# A nanobody against an Opitutaceae thioesterase

The target is a thioesterase from an unclassified member of the Opitutaceae, and the sequence shown may be a single domain of the protein.

Target sequence: MDVNRHANNIVYLRWVQDAAISHWRAAVDRATADAIAWVVARHEIDYKKPAFAGDVLVVRTWVEAMSAVTSERHCAIFRESDGQLLAQVRTVWCAVNPATGRPRRLPAGLDGTFVKVTSG

The binder is a nanobody (VHH), starting from this sequence: EVQLVESGGGVVQPGGSLRLSCAASGSIFNIEVMAWYRQAPGKQRELVALITKRGSTYSADSVKGRFTISRVNAKDTVYLQMNSLRPEDTALYYCYMYEDGGYTTEEYWGQGTLVTVSS

Predicted structure:
């Protein structure tokens, strides 16, 4: 939280990354997870309403589009208590081999929706 | 048979700039990613920057804010604008293109262009 009691943009990106990692880990087995590293090629954030200390947040994330090696992931961040949409985030991820950094083809089945509950 | 043709390397003083370019010699069906890698003597080849077909970019932390990657899809061409060069940027820079043909993938590498940053 910043000094004016509002979450800053860095905090939203941390929540987005945490939710994306959680979704990824839930969607693939350990061998696949170890074989793929992710680089973020773009973040876009649309800040709707402030979040305050103590808010319980629901992060809903899903993959909107995929190519062979990229994933366009969307996140919507809500306050649990009143259901207000706080932020929308679009992230482009590129899958790479962790040892070489070269692009690596994505497995199928990543297009589901994942919900993570977190508190600020 | 398709070759990547690199240009723009050279010797430059610290703080200087160079622009690398790379074009495919023929048509490539669907280039999902274009990238630049570099390899300094005695080190592993590392990803410097990449750009997706739709224009989203990544740059390694070591070059973030100093290097900018761009591409022209109609010409199968990728560029790397390198500003505020430092001696540790000295390396052989490799152009890379990743083609996704649907059922198969192909990787294309340039021969490398040398960048030397020294006073």
């Amino acid at each position: 939280m910043d000094v004016n009691r509002h979450a800053n943009n860095i905090v939203y990106l941390r929540w987005v990354q945490d939710a994306a990692i959680s979704h990824w880990r839930a969607a693939v087995d350990r061998a696949t997870a170890d074989a793929i590293a992710w680089v973020v090629a773009r973040h876009e954030i649309d800040y709707k309403k402030p979040a305050f200390a103590g808010d319980v947040l629901v992060v809903r994330t899903w993959v909107e589009a995929m190519s062979a090696v990229t994933s366009e992931r969307h996140c919507a961040i809500f306050r649990e208590s009143d259901g207000q949409l706080l932020a929308q985030v679009r992230t482009v991820w590129c899958a790479v081999n962790p040892a070489t950094g070269r692009p690596r083809r994505l497995p199928a089945g990543l297009d589901g929706t994942f919900v993570k509950v977190t508190s600020g | 048979e398709v070759q990547l043709v690199e240009s723009g390397g050279g010797v430059v003083q610290p703080g200087g700039s160079l622009r690398l370019s790379c074009a495919a010699s023929g048509s490539i069906f669907n280039i999902e990613v274009m990238a630049w890698y570099r390899q300094a003597p005695g080190k592993q080849r590392e990803l410097v920057a990449l750009i997706t077909k739709r224009g989203s970019t990544y740059s390694a932390d070591s070059v973030k804010g100093r290097f900018t990657i761009s591409r022209v899809n109609a010409k199968d061409t990728v560029y790397l604008q390198m500003n505020s060069l430092r001696p540790e940027d000295t390396a052989l820079y490799y152009c890379y293109m990743y083609e996704d043909g649907g059922y198969t993938t192909e990787e294309y590498w340039g021969q490398g262009t040398l960048v030397t940053v020294s006073s």

The site spans strands and loops of the target. The strands contribute Val39 to Arg42, Thr70, Val92, Cys94 and Val96, and the loops contribute Ser67 to Val69, Thr100 to Pro103, and Arg105. Numbering is sequential along each chain and follows no antibody scheme.

All structures here are computed, and every verdict on binding is a prediction drawn from a modeled interface, not a measurement. Each mutant is made from the best design so far and compared with it. Mutations are always in the binder.

## CDR2 and CDR3

Leu50→Phe, in CDR2, is predicted to be harmful. Neither the starting design nor this mutant settles into a reliable pose, so contacts cannot explain the result. Leu50 stays.

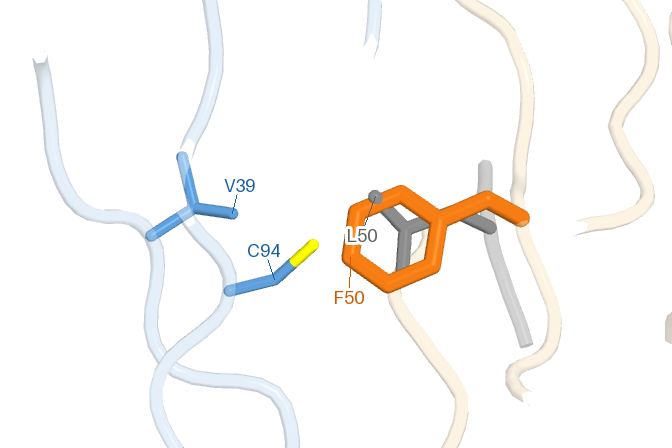
Leu50→Phe near target Val39 and Cys94, with the old side chain in gray, the new one in orange and target residues in blue. Dashes in these pictures mark polar contacts in a single prediction; the text goes by what most predictions agree on, which may be fewer bonds.

Tyr103→Asp, in CDR3, is predicted to be helpful and gives the new best design so far. The binder now has a credible pose, although its Asp103 makes no consistent contact with the target. A negative charge may suit a site bearing several arginines, or the change may alter the loop's shape, but the contacts establish neither. Asp103 is carried forward.

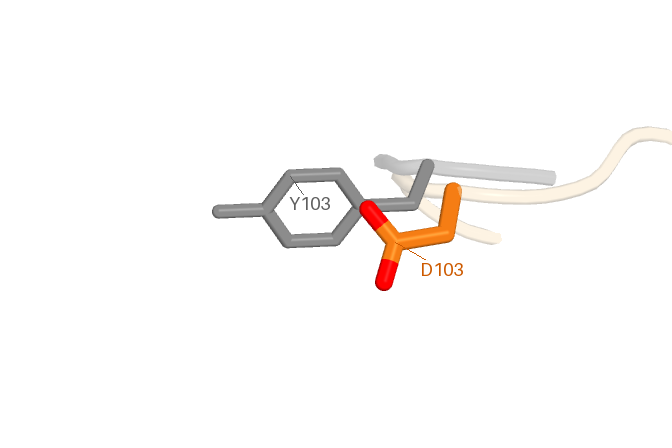
Tyr103→Asp, with no target residue near enough to be drawn.

The CDR2 mutation Ser56→Gly is predicted to be harmless, with no gain either. Serine rests against target Ala41 and Val92, whereas glycine only grazes Ala41 and Arg42, and binder Leu50 also loses touch with target Cys94. The serine's packing seems to contribute little. The mutation is not kept.

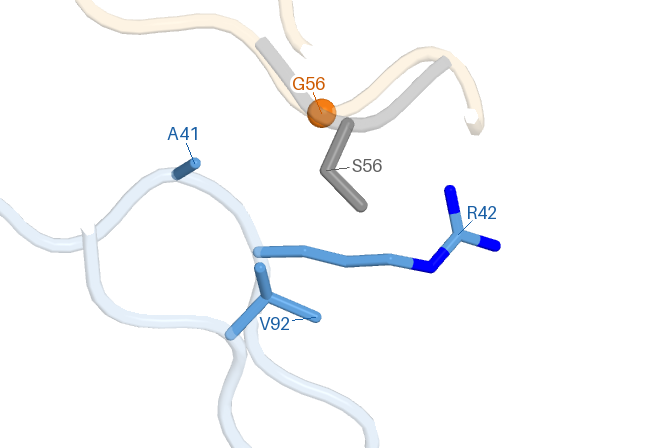
Ser56→Gly beside target Ala41, Arg42 and Val92.

Thr105→Leu, in CDR3, is likewise predicted to be harmless. The threonine only brushes target Arg105 and the leucine has no lasting contact, so there appears to be little to lose here in this design. Threonine stays.

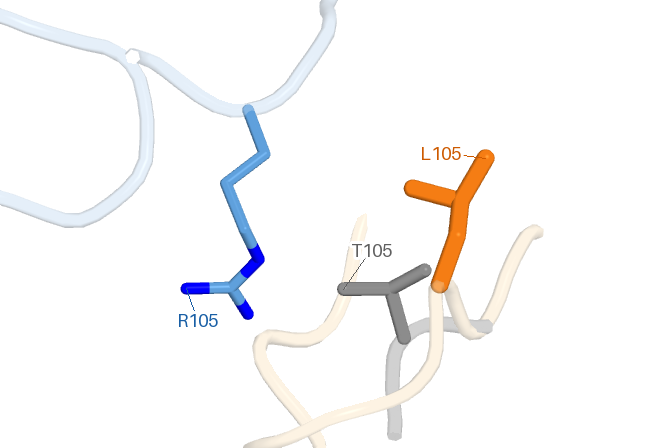
Thr105→Leu near target Arg105.

## The strand face and neighboring loops

Tyr58→Arg is predicted to be very harmful. In CDR2, the tyrosine ring lies against target Val39, and the mutant has no reliable pose. A flexible, charged side chain is probably a poor cover for valine, and it brings positive charge toward an arginine-rich site.

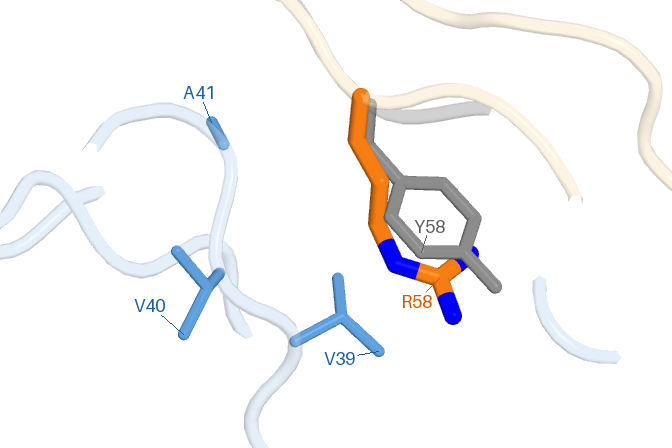
Tyr58→Arg beside target Val39, Val40 and Ala41.

The triple mutant Glu32→Tyr/Ser56→Asn/Gly102→Asn also fares badly: it is predicted to be very harmful, and the pose becomes uncertain. Beforehand, Glu32 in CDR1 hydrogen-bonds to target Ser67, Ser56 sits against target Ala41 and Val92, and Gly102 in CDR3 uses its backbone to hydrogen-bond to target Arg105. Tyrosine removes a carboxylate acceptor, and replacing glycine may restrict the turn of CDR3, but this mutant cannot apportion the blame.

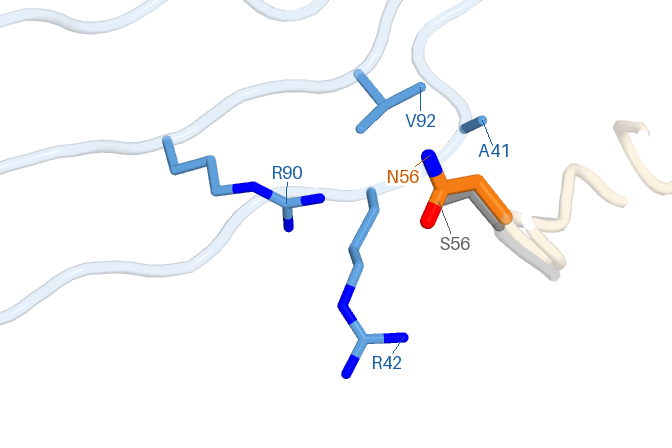
Ser56→Asn near target Ala41, Arg42, Arg90 and Val92, with the mutant laid onto the earlier design's pose.

Tyr96→Ala, at the base of CDR3, is predicted to be strongly harmful. The tyrosine packs against target Pro103, and with alanine no convincing pose remains. Aromatic rings pair well with proline, and a methyl group is presumably too short to replace that surface.

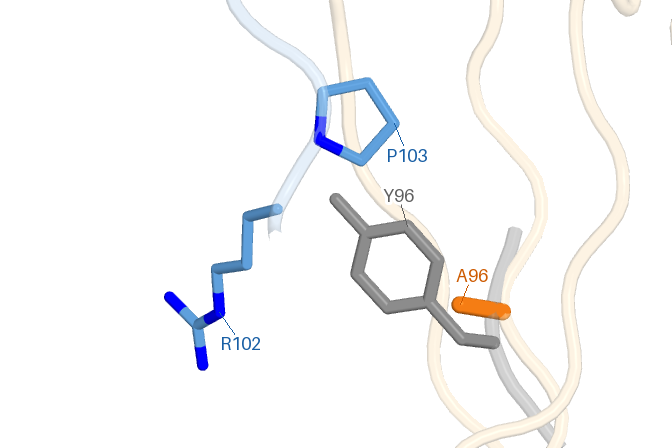
Tyr96→Ala beside target Arg102 and Pro103.

Together, Thr57→Phe/Tyr58→Ile/Glu107→Trp are predicted to be very harmful, leaving no dependable pose. The original residues do different jobs: Thr57 forms a backbone-to-backbone hydrogen bond with target Ala41, Tyr58 covers target Val39, and Glu107 in CDR3 forms a salt bridge with target Arg102. Tryptophan cannot supply that charge pairing, and isoleucine lacks the ring's reach. Either could matter, but none of these mutations is tested alone.

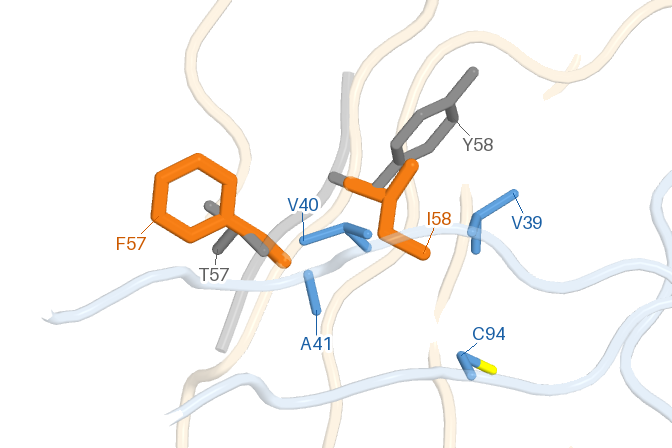
Tyr58→Ile and Thr57→Phe near target Val39, Val40, Ala41 and Cys94, with the mutant laid onto the earlier design's pose.

## Around target Ala68, Pro103 and Arg105

Asp100→Tyr, in CDR3, is predicted to be harmful. The aspartate lies against target Ala68 and forms a salt bridge with target Arg105, while the mutant cannot be placed with confidence. Tyrosine can stack with arginine, but here that apparently does not make up for the lost charge.

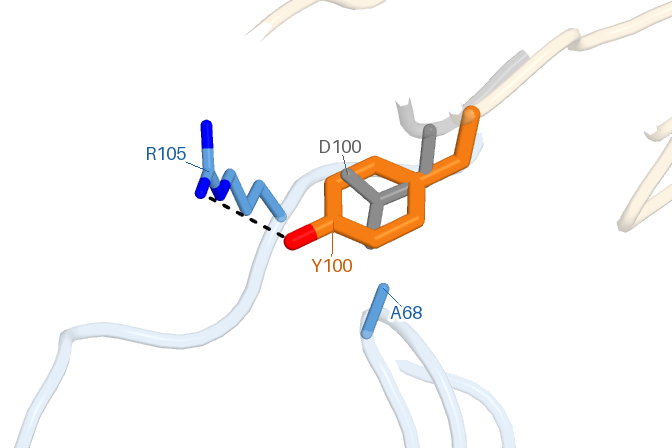
Asp100→Tyr beside target Ala68 and Arg105.

Asp100→Leu is predicted to be harmful too, again without a reliable pose. Leucine is closer to aspartate in shape and might suit target Ala68, but it cannot pair with Arg105. Since both an aromatic and an aliphatic replacement do worse, the carboxylate is probably what counts.

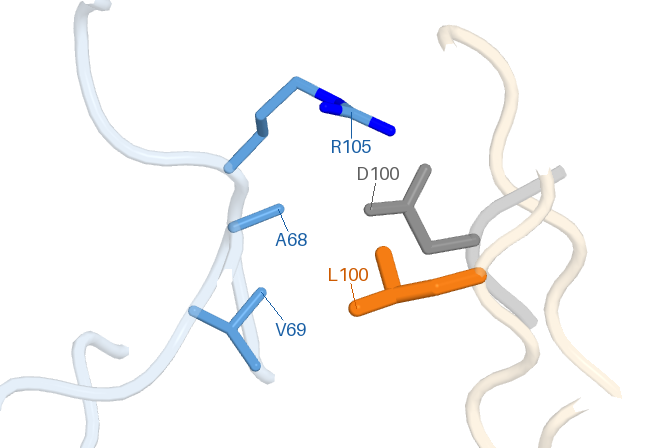
Asp100→Leu beside target Ala68, Val69 and Arg105.

The pair Tyr96→Phe/Asp100→Tyr is predicted to be very harmful and also yields no settled pose. It removes the charge that pairs with target Arg105 and alters the ring that meets target Pro103. The drop is larger than for Asp100→Tyr alone, which suggests that the hydroxyl of Tyr96 matters as well as its ring, although the contacts show no partner for it.

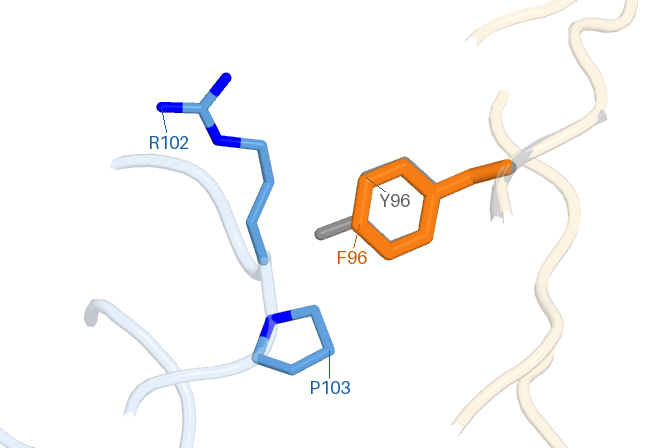
Tyr96→Phe near target Arg102 and Pro103, with the mutant laid onto the earlier design's pose.

## CDR1, CDR2 and the target surface facing them

Glu32→Thr/Thr57→Met is predicted to be strongly harmful. With the pose in doubt, neither the hydrogen bond from Glu32 to target Ser67 nor the backbone bond from position 57 to target Ala41 can be confirmed. Threonine may be too short to reach Ser67, while methionine could in principle keep a backbone bond. That makes position 32 a plausible but unproven cause.

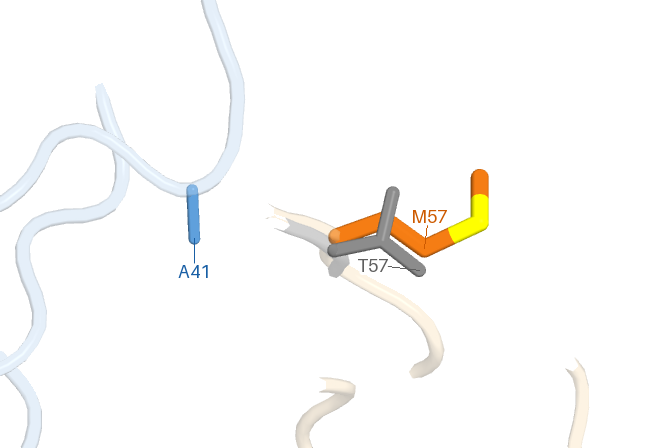
Thr57→Met beside target Ala41.

On its own, Ser56→Asn is predicted to be helpful, and it becomes the best design so far. Asparagine keeps the serine's contacts with target Ala41 and Val92 and also reaches Arg42. Glycine and serine performed about equally, so the benefit probably comes from this extra length. The result also points to positions 32 and 102 as the likelier trouble in the earlier triple mutant.

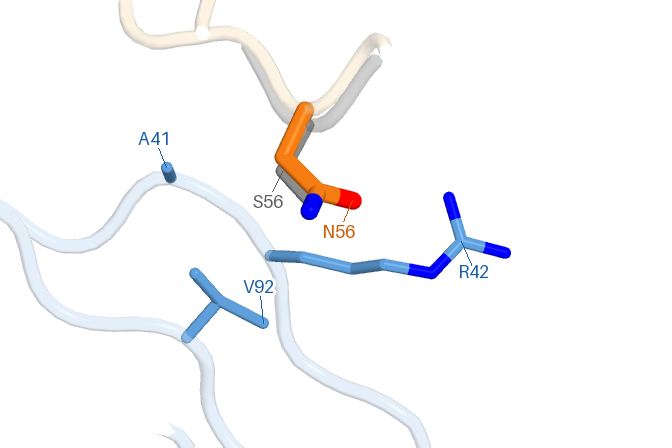
Ser56→Asn beside target Ala41, Arg42 and Val92.

Glu32→Met/Tyr98→Thr is predicted to be very harmful, and the binder loses its defined pose. Methionine is a poor substitute for the glutamate's hydrogen bond to target Ser67, and threonine is much smaller than the CDR3 tyrosine that spans target Val69 and Pro103. Either loss could be responsible. Every mutant lacking Glu32 has done badly, but each carries other changes.

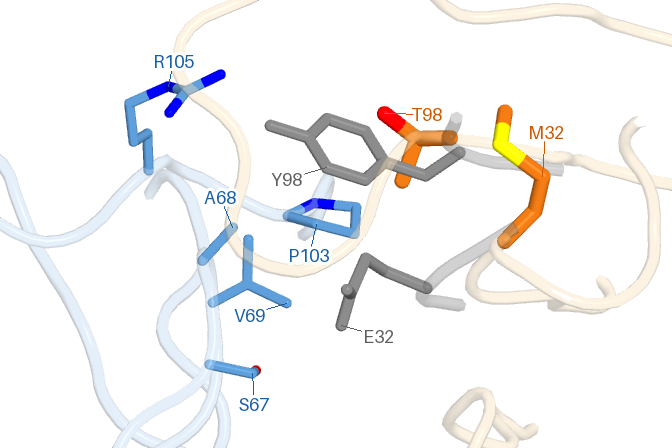
Tyr98→Thr and Glu32→Met near target Ser67, Ala68, Val69, Pro103 and Arg105, with the mutant laid onto the earlier design's pose.

In CDR1, Val33→Phe is predicted to be very harmful. The valine nestles against target Pro103, and the mutant has no trustworthy pose. Both side chains are hydrophobic, so the likely problem is too much bulk in a confined space.

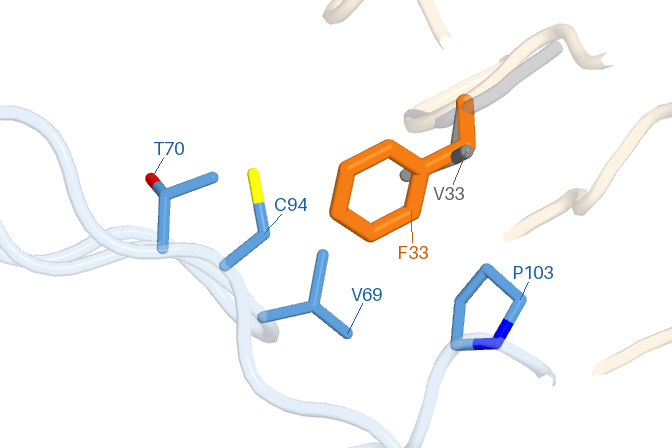
Val33→Phe near target Val69, Thr70, Cys94 and Pro103.

Tried on the current background, Leu50→Phe is again predicted to be harmful, this time with a pose to inspect. Leucine contacts target Cys94, and phenylalanine extends to Val39 and Ala41 as well. However, binder Tyr37 no longer packs against target Gly101, Asn56 loses its contact with Ala41, and the backbone bond between Thr57 and Ala41 disappears. The ring seems to gain its own contacts by displacing its neighbors, and Leu50 stays.

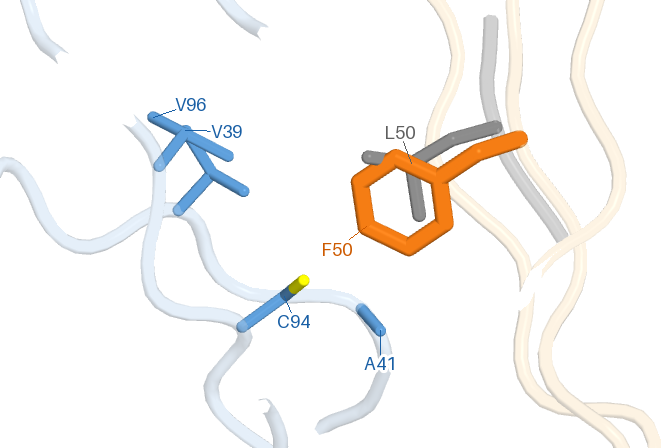
Leu50→Phe near target Val39, Ala41, Cys94 and Val96.

## Target Ala41 and the Pro103 loop

Arg54→Gly/Asn56→Ser/Tyr98→Trp is predicted to be helpful, and all three mutations pass into the best design so far. Position 54, in CDR2, has no regular target contact before or after, and the return to Ser56 gives up target Arg42. Trp98 keeps the tyrosine's hold on target Val69 and Pro103, extends to Ala68 and hydrogen-bonds to the Pro103 backbone. Nearby, the backbone of binder Thr104 and binder Thr105 gain hydrogen bonds to target Arg105, while Glu107 loses packing against target Arg102.

The indole's broader face and its NH donor offer an attractive explanation. Removing the charge of Arg54 could also contribute, however, and no mutant separates the two.

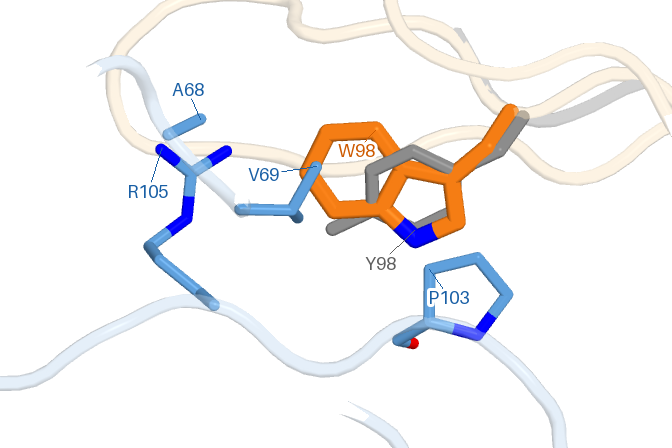
Tyr98→Trp beside target Ala68, Val69, Pro103 and Arg105.

Ser56→Asn/Thr57→Trp is predicted to be helpful as well, and both mutations are kept. Asn56 regains target Arg42 alongside Ala41 and Val92. Trp57 makes the same backbone bond to Ala41 as threonine did, with no new side-chain contact. Asn56 helped by itself earlier and may account for the gain, so the tryptophan appears tolerated but has no demonstrated benefit.

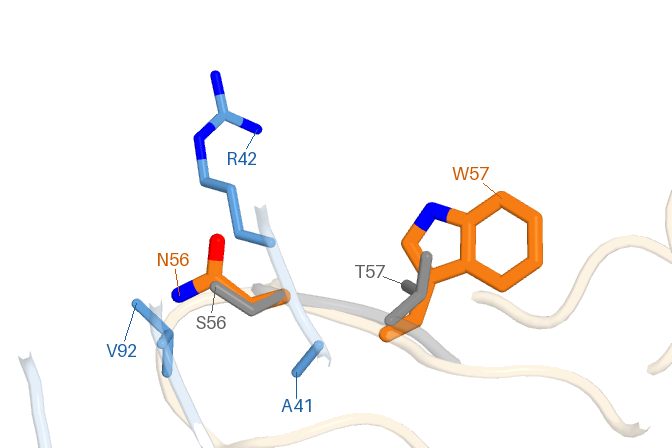
Ser56→Asn and Thr57→Trp beside target Ala41, Arg42 and Val92.

## The whole interface

That last mutant is the best design overall. It differs from the start by Arg54→Gly/Ser56→Asn/Thr57→Trp/Tyr98→Trp/Tyr103→Asp and is predicted to bind far better, though confidence in its modeled interface is only moderate.

Final sequence: EVQLVESGGGVVQPGGSLRLSCAASGSIFNIEVMAWYRQAPGKQRELVALITKGGNWYSADSVKGRFTISRVNAKDTVYLQMNSLRPEDTALYYCYMWEDGGDTTEEYWGQGTLVTVSS

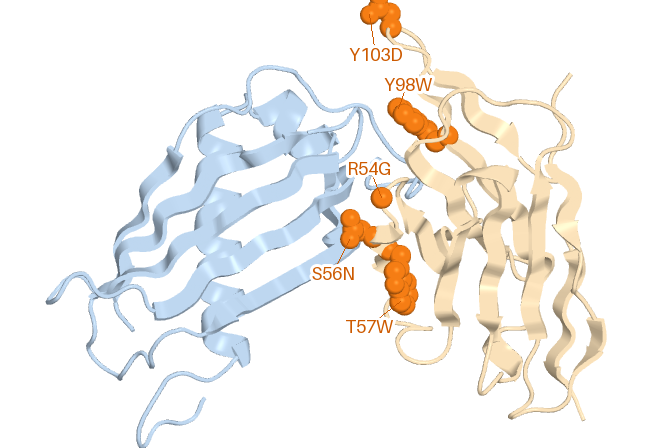
The final complex, with the target in pale blue, the binder in pale orange and side chains that differ from the start as orange spheres.

On the target's strands, the predictions favor a close-fitting CDR2: Tyr58 over Val39, Leu50 against Cys94, Thr52 against Thr70, and the polar Asn56 reaching across Ala41, Arg42 and Val92. Position 57 binds Ala41 through its backbone and can do so with either threonine or tryptophan.

Around target Pro103, they favor a compact Val33 with the aromatic Tyr96 and Trp98, the latter also covering target Ala68, Val69 and Arg105. Charged and polar contacts surround this core. Binder Asp100 pairs with target Arg105, which also hydrogen-bonds to binder Gly102, Thr104 and Thr105. Binder Glu107 pairs with target Arg102, against which framework Tyr37 and Trp109 pack, and Tyr37 also bonds to the backbone of target Gly101. Glu32 hydrogen-bonds to target Ser67, and aspartate is preferred to tyrosine at binder position 103 despite making no steady contact.

The predictions argue against phenylalanine at binder positions 33 and 50, arginine at 58, trimming Tyr96, and removing the charge at 100. Glu32, Gly102 and Glu107 are worth preserving too, although the evidence for them comes only from their contacts and from combined mutations.